User: Here is the target, glycine cleavage system H protein: MDRKLKFNESHEWIKDNGNGTITIGISDHAQQLLGDVVFVDLPKVGRKVKIGEGFSLVESAKVVSNIYAPVNGEIVEVNKILERKPELINEEPFNGGWIVKIKLTDNCNLDHLMTAGVYQASIEN

And the starting nanobody, numbered sequentially along its chain: QVQLQESGGGLVQAGGSLRLSCAASGSEFPKSFRTWYRQAPGKQREWVATMLPKGKPTYASSVEGRFTLSRDNAKNTVYLQMNSLKPEDTAVYYCNLGPGIISYWGQGTQVTVSS

Predicted complex (target, then binder):
Amino acid sequence: MDRKLKFNESHEWIKDNGNGTITIGISDHAQQLLGDVVFVDLPKVGRKVKIGEGFSLVESAKVVSNIYAPVNGEIVEVNKILERKPELINEEPFNGGWIVKIKLTDNCNLDHLMTAGVYQASIEN
Amino acid sequence: QVQLQESGGGLVQAGGSLRLSCAASGSEFPKSFRTWYRQAPGKQREWVATMLPKGKPTYASSVEGRFTLSRDNAKNTVYLQMNSLKPEDTAVYYCNLGPGIISYWGQGTQVTVSS
């Protein structure tokens, strides 16, 4: 797990791309609990999102889980490969399994998110 | 195991008000997200509002200023106060519990706003 990643309480990981955008996906912990992912409900590019908004879904064979927006912003890219290969979320949760990229609004920052160490501690027992 | 129970739906005239309730059991209330969605016949499910564990609630633009979330920690219940209702607010309203990996949904409560 990359120590520079940030985490939402709903188990999204957040990578700061360094250009006013972030990439998000779900953590290795989350994908293990979901089991085999069969569908991802990708939002449309241009959609504006607010912190706490359930803007997407990940569906496994057994469970449907919401993806919550960790920031206020606008969807600027979606990982369309997941339409054909949703299992990338299981196989490469931090790499090929990325889901969307979001452009942050104005003064929105990442200080409200957990560091990787804090997140790791939160999922241990 | 988590169980959710929505209530408070009904028929109301445009401009009227309703208060929906979402009671949960089996989860620690202060840390949970409680999210309202709605679905009108033939339409996709739409996010309405989220009660975050910390900070202010967030709302979809279509309901901001008219709908207000509140909570009662003792009853593990989140309320959605819906004021100035419009016919386009007609839908089945669903409560969802987060931030768990597993999505827990209630059965939904029908809200019908007549013109």
């Amino acid at each position: 797990m990359d120590r520079k990643l940030k985490f939402n309480e709903s188990h999204e990981w957040i990578k700061d791309n360094g250009n006013g955008t972030i990439t998000i996906g779900i953590s290795d912990h989350a994908q293990q609990l979901l089991g085999d992912v069969v569908f991802v409900d990708l939002p449309k590019v241009g959609r504006k999102v607010k912190i706490g908004e359930g803007f997407s879904l990940v569906e496994s064979a057994k469970v449907v889980s919401n993806i919550y927006a960790p920031v206020n912003g606008e969807i600027v890219e979606v990982n369309k490969i997941l339409e054909r290969k949703p299992e990338l979320i299981n196989e490469e949760p931090f790499n090929g399994g990325w889901i969307v990229k979001i452009k942050l609004t104005d003064n929105c920052n990442l200080d409200h998110l957990m560091t990787a160490g804090v997140y790791q501690a939160s999922i241990e027992n | 195991q988590v169980q959710l129970q929505e209530s408070g739906g009904g028929l109301v005239q445009a401009g009227g008000s309703l208060r929906l309730s979402c009671a949960a059991s089996g989860s620690e209330f202060p840390k949970s997200f409680r999210t309202w969605y709605r679905q009108a016949p033939g339409k996709q499910r739409e996010w309405v509002a989220t009660m975050l564990p910390k900070g202010k609630p967030t709302y979809a633009s279509s309901v901001e200023g008219r709908f207000t979330l509140s909570r009662d920690n003792a009853k593990n219940t989140v309320y959605l106060q819906m004021n100035s209702l419009k016919p386009e607010d007609t839908a089945v309203y669903y409560c969802n519990l987060g931030p768990g990996i597993i999505s827990y949904w209630g059965q939904g409560t029908q809200v019908t706003v007549s013109s």

How does it sit?

Expert: All structures and binding changes here come from computation, not laboratory measurement. In CDR3, I101 nestles against target H11, A30, L33 and L34. In CDR2, T50, T58 and Y59 hydrogen-bond to the target's K50–G52 stretch, while framework E64 forms a salt bridge with target K50. CDR1's F33 rests on target Y68. This design is our first reference.

User: What do F33Y, T50A and S103L do?

Expert: F33 lies against target Y68, T50 hydrogen-bonds to target G52's backbone, and S103 grazes target V64–N66. The mutant is predicted to bind far worse, with no reliable pose. Alanine cannot make threonine's hydrogen bond, which may contribute.

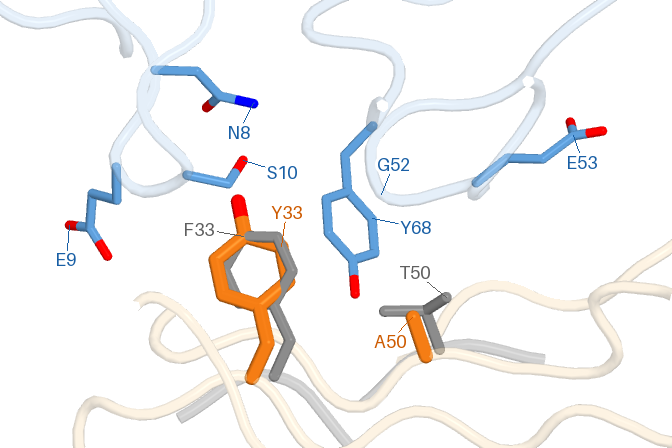
F33Y and T50A near target G52 and Y68, with old side chains gray, new ones orange and target residues blue. These views use one predicted model apiece and draw its polar contacts as dashes; the description keeps to bonds found in a majority of the models.

User: What about G98F, G100D, I101V and S103N?

Expert: G98 has no steady contact, G100 and S103 only brush the target, and I101 occupies the patch around target L34. The set is predicted to be highly advantageous and becomes the reference. F98 covers target S10, S65, N66 and Y68, D100 hydrogen-bonds to target H11, and N103 to target V64 and N66. V101 keeps most of isoleucine's contacts. Added aromatic surface and polar bonds probably share the credit.

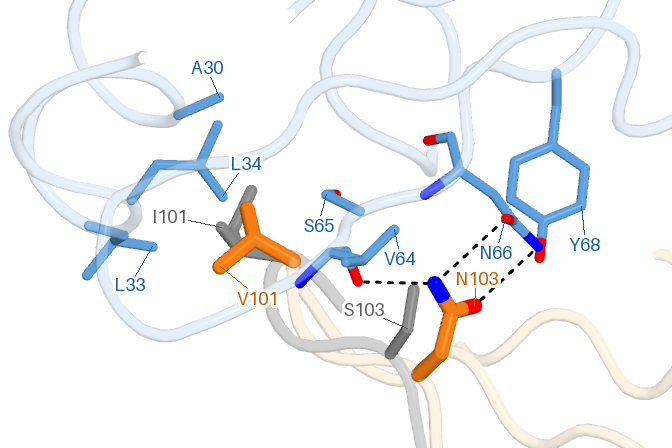
I101V and S103N beside target A30, L33, L34 and V64–N66.

User: And P53S, K56F and T58S?

Expert: P53 touches target E9, K56 has no stable partner, and T58 contacts target I51 and bonds to its backbone. Predicted binding is worse, so the reference stays. S53 hydrogen-bonds to target E9, S58 keeps threonine's contacts and F56 finds none. Binder I102 loses target V63, but the contacts offer no clear explanation.

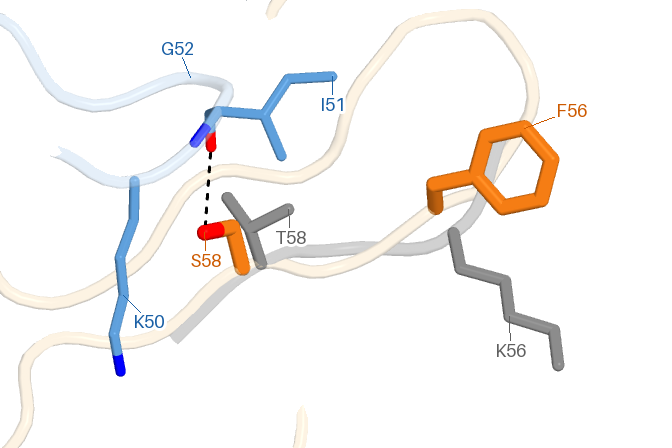
T58S and K56F near target K50, I51 and G52.

User: Suppose we make T50Q, T58M and F98N?

Expert: The threonines bond to the backbone of target G52 and I51, and F98 covers target S10 and Y68. This is predicted to be severely damaging, and no dependable pose emerges. Losing both hydroxyls and the ring may weaken two anchors at once.

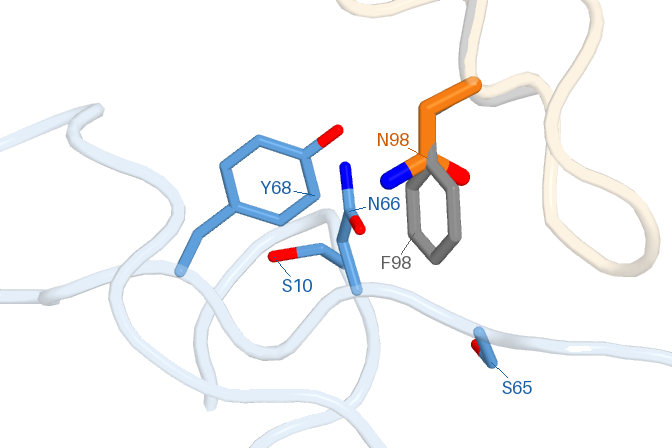
F98N laid onto the reference pose, near target S10, S65, N66 and Y68.

User: How about F33L, K56F, P57T and T58S?

Expert: F33 touches target E9, S10 and Y68, T58 holds target I51, and K56 and P57 lack steady contacts. The mutant is predicted to bind better and takes over as reference. L33 retains target S10 and Y68, while F56 now lies against target I51 and S58 keeps the backbone bond. K56F and T58S also appeared in a losing set, so their value may depend on the accompanying edits.

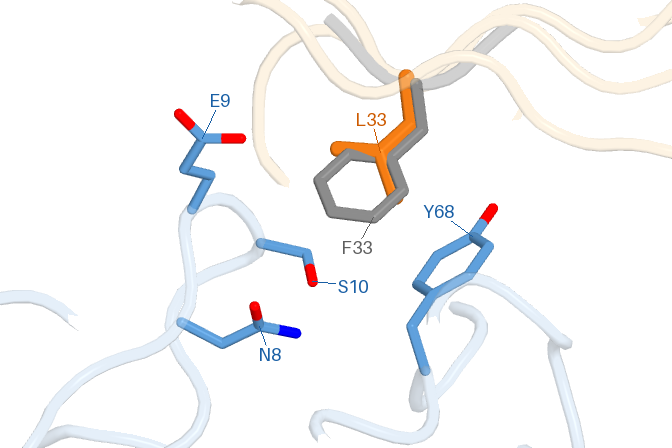
F33L beside target E9, S10 and Y68.

User: What happens with S32H, R34M, P53S and P99K?

Expert: Only P53 has a steady contact, with target E9. These edits are predicted to be advantageous and are carried forward. S53 hydrogen-bonds to target E9 through side chain and backbone, H32 grazes it, and M34 and K99 have no steady partner. Serine supplies donors that proline lacks, which should suit glutamate, although P53S was not enough in its earlier combination.

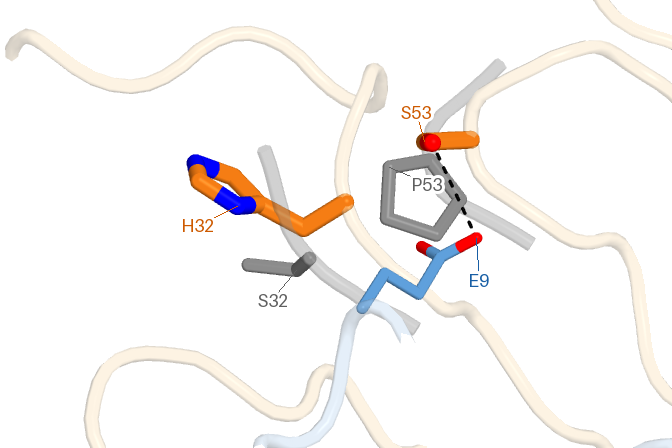
P53S and S32H beside target E9.

User: And L33Y, T50S, L52M and Y59N?

Expert: Binder L33 and L52 touch target E9, with L33 also on target Y68. T50 bonds to target G52, and Y59's backbone to target K50. The mutant is predicted to bind worse and is dropped. S50 and N59 preserve those bonds, Y33 adds one to target N8, and M52 shifts to target I51 and G52. The contacts do not readily explain the decline.

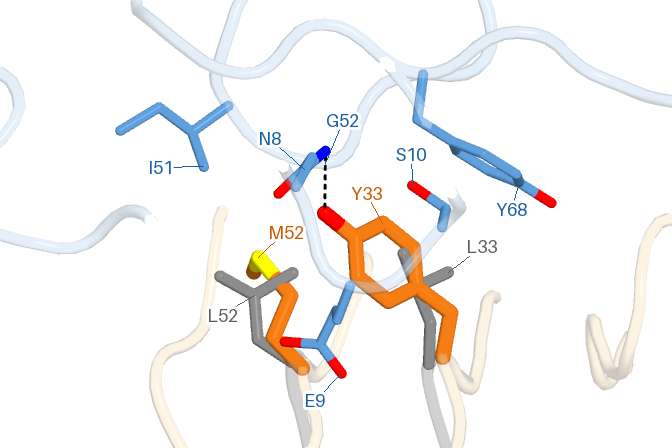
L33Y and L52M near target N8, E9, I51, G52 and Y68.

User: What of S58T, F98M, D100L and N103S?

Expert: S58 bonds to target I51, F98 rests on target S10 and Y68, D100 skims target H11 and L33, and N103 bonds to target V64, N66 and Y68. The change is predicted to be very damaging. M98 keeps the same neighbours, but S103 misses target Y68 and binder F56 leaves target I51. A flexible chain and a short serine may hold the Y68 region less well.

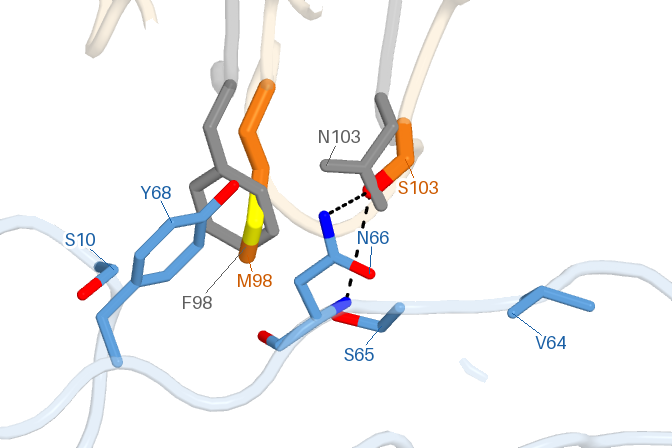
N103S and F98M near target S10, V64, N66 and Y68.

User: What do E28L, P30S and I102V change?

Expert: E28 and P30 have no lasting contacts, and I102 just reaches target V63. Predicted binding is better, making this the reference. V102 now sits against target V63, perhaps because the smaller side chain fits more easily. L28 and S30 still lack contacts, though they could act indirectly.

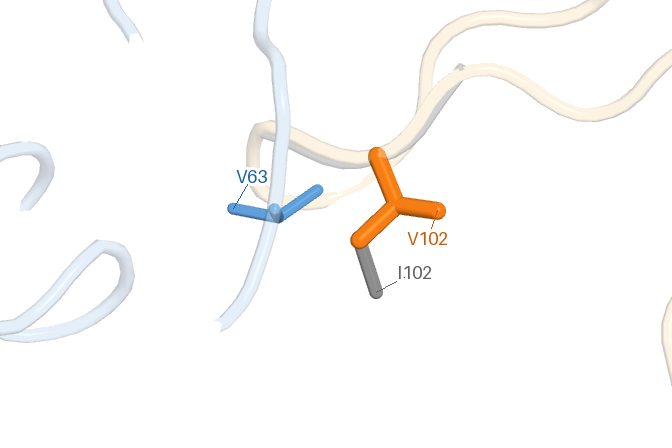
I102V beside target V63.

User: How do L28P, L33Q, S58D and N103D fare?

Expert: L28 has no partner, binder L33 contacts target E9 and Y68, S58 bonds to target I51, and N103 to target N66 and Y68. The mutant is predicted to bind much worse, without a credible pose. Aspartate normally cannot donate side-chain hydrogen bonds, and its charge may be unwelcome at either position.

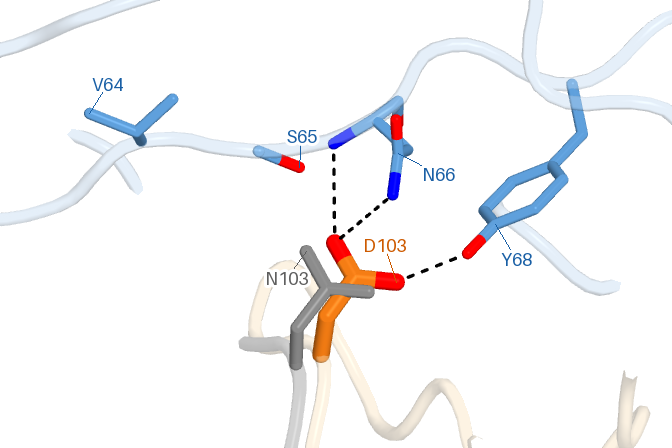
N103D near target V64, N66 and Y68.

User: And L33N, T50L, F56L and F98W?

Expert: Binder L33 and F98 both touch target Y68, T50 bonds to target G52, and F56 covers target I51. Together the edits are predicted to be severely damaging, leaving the pose uncertain. Leucine removes the hydroxyl at position 50, and tryptophan may crowd its site.

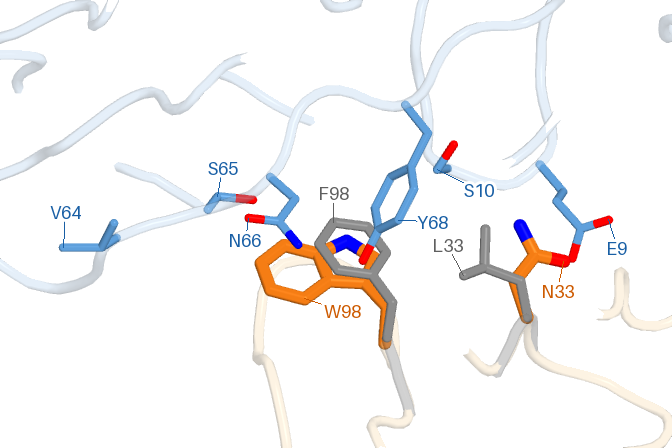
F98W and L33N laid onto the reference pose, near target E9, S10 and Y68.

User: What about L33G, T50I, L52Q and V101S?

Expert: Binder L33 and L52 lean on target E9, T50 on target G52, and V101 on target A30, L33 and L34. Binding is predicted to be far worse, and no trustworthy pose results. Glycine and serine strip away nonpolar surface, plausibly loosening both CDR1 and CDR3.

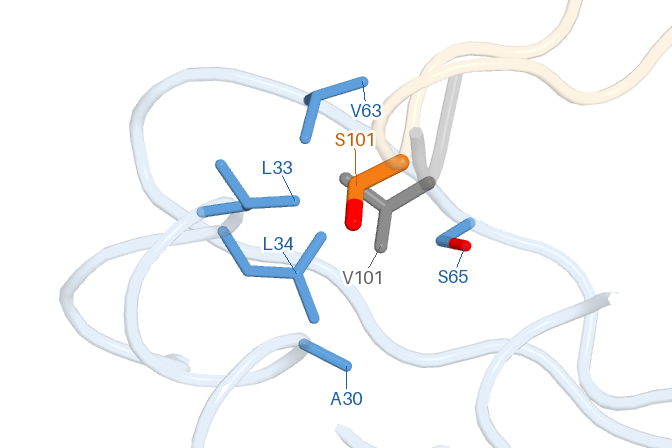
V101S near target A30, L33 and L34.

User: Now T50V, S58K, N96D and N103T?

Expert: T50 and S58 bond to the backbone of target G52 and I51, N96 brushes target Y68, and N103 bonds to target N66 and Y68. This mutant is predicted to bind far worse. V50 and K58 still touch their partners but lose the hydrogen bonds, T103 misses target Y68, and D96 makes only glancing contact. Valine has nearly threonine's shape, which suggests the hydroxyl matters, though no mutant isolates it.

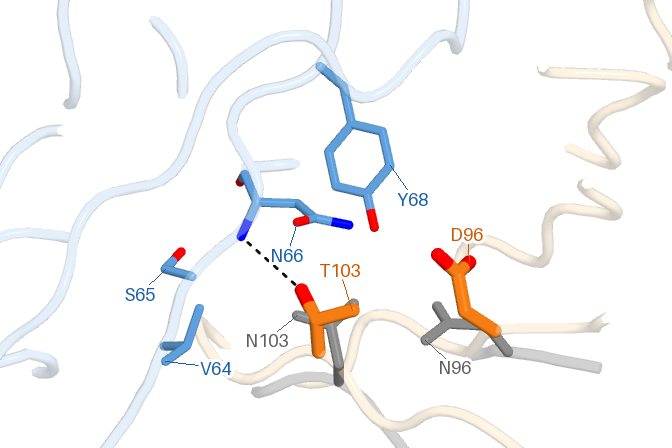
N103T and N96D near target V64, N66 and Y68.

User: And T35R, T50V, L52D and F56S?

Expert: T35 grazes target Y68, while T50, L52 and F56 contact target G52, E9 and I51 respectively. The combination is predicted to be very damaging, with no convincing pose. Aspartate could repel target E9, and the hydroxyl at position 50 is again missing.

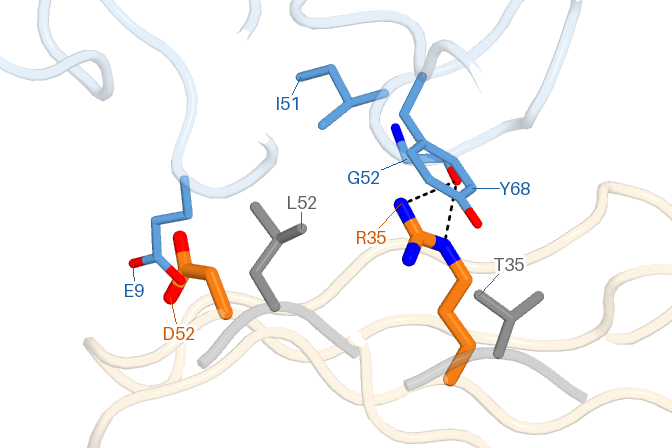
L52D and T35R near target E9, I51 and Y68.

User: What follows from H32K, T50Y, K54N and F98Y?

Expert: H32 skims target E9, K54 has no steady partner, T50 bonds to target G52, and F98 lies on target S10 and Y68. Much worse binding is predicted. Y98 gains a bond to target S10's backbone, N54 brushes target E9, and K32 holds nothing. Y50 spreads over target I51, G52 and Y68 without threonine's bond, so its bulk may unsettle the fit.

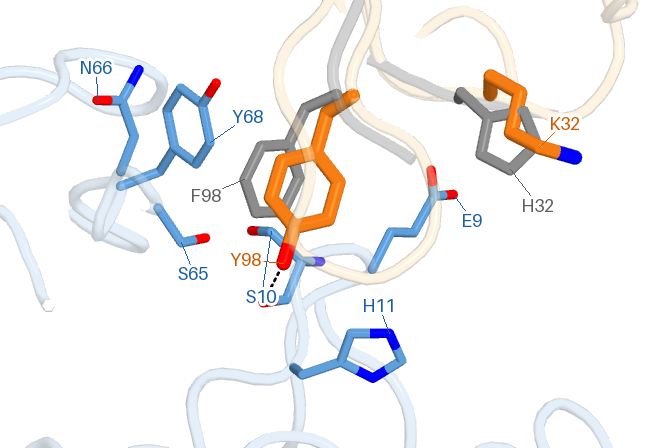
F98Y and H32K near target E9, S10, H11 and Y68.

User: How about F56I, S58L, F98L and N103S?

Expert: F56 and S58 hold target I51, while F98 and N103 both reach target Y68. The edits are predicted to be highly damaging. I56 loses contact, L58 touches target I51 without a hydrogen bond, and S103 bonds only to target N66. L98 keeps phenylalanine's neighbours. Losing two rings and two hydrogen bonds probably adds up.

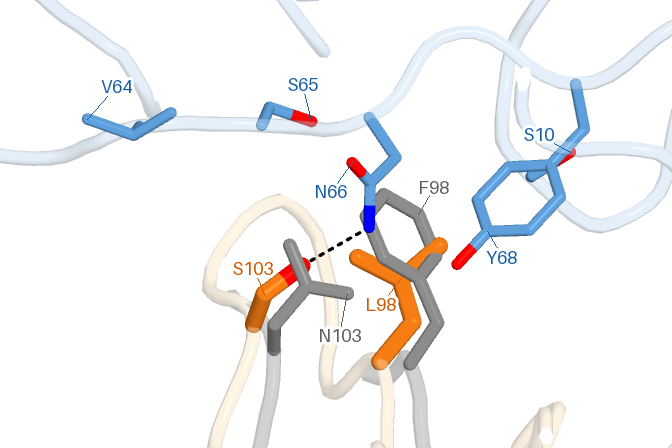
F98L and N103S near target S10, N66 and Y68.

User: Which design comes out best, and what does this target want?

Expert: The best is the reference that gained E28L, P30S and I102V: QVQLQESGGGLVQAGGSLRLSCAASGSLFSKHLMTWYRQAPGKQREWVATMLSKGFTSYASSVEGRFTLSRDNAKNTVYLQMNSLKPEDTAVYYCNLFKDVVNYWGQGTQVTVSS

It is predicted to bind far better than the start, with a confidently modelled interface.

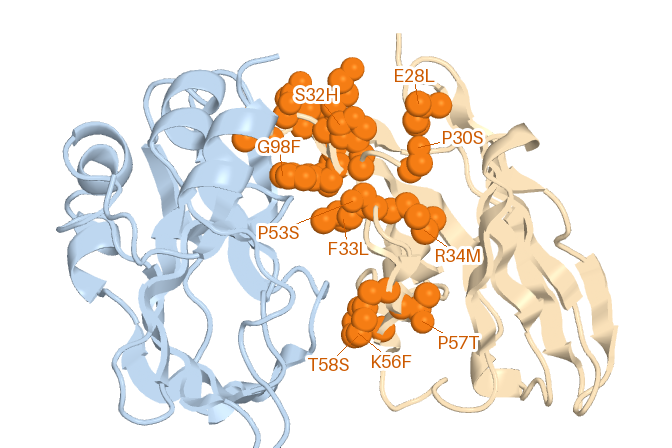
The final complex, target pale blue and binder pale orange, with side chains that differ from the start as orange spheres.

Because edits came in groups, individual preferences are inferences. In CDR3, the predictions favor phenylalanine at 98 against target S10 and Y68, valines at 101 and 102 on the nonpolar patch and target V63, and asparagine at 103 to reach both target N66 and Y68.

Along target K50–G52, they favor small hydroxyl side chains at binder 50 and 58 for backbone bonds, phenylalanine at 56 over target I51, and the retained framework contacts of W47 and E64. Near target E9, they favor leucines at binder 33 and 52 and serine at 53.

They disfavor bulk or charge at binder 58, acids at 52 or 103, polar residues or glycine at 33, and replacing T50 or F98: every mutant that changed either is predicted to bind worse.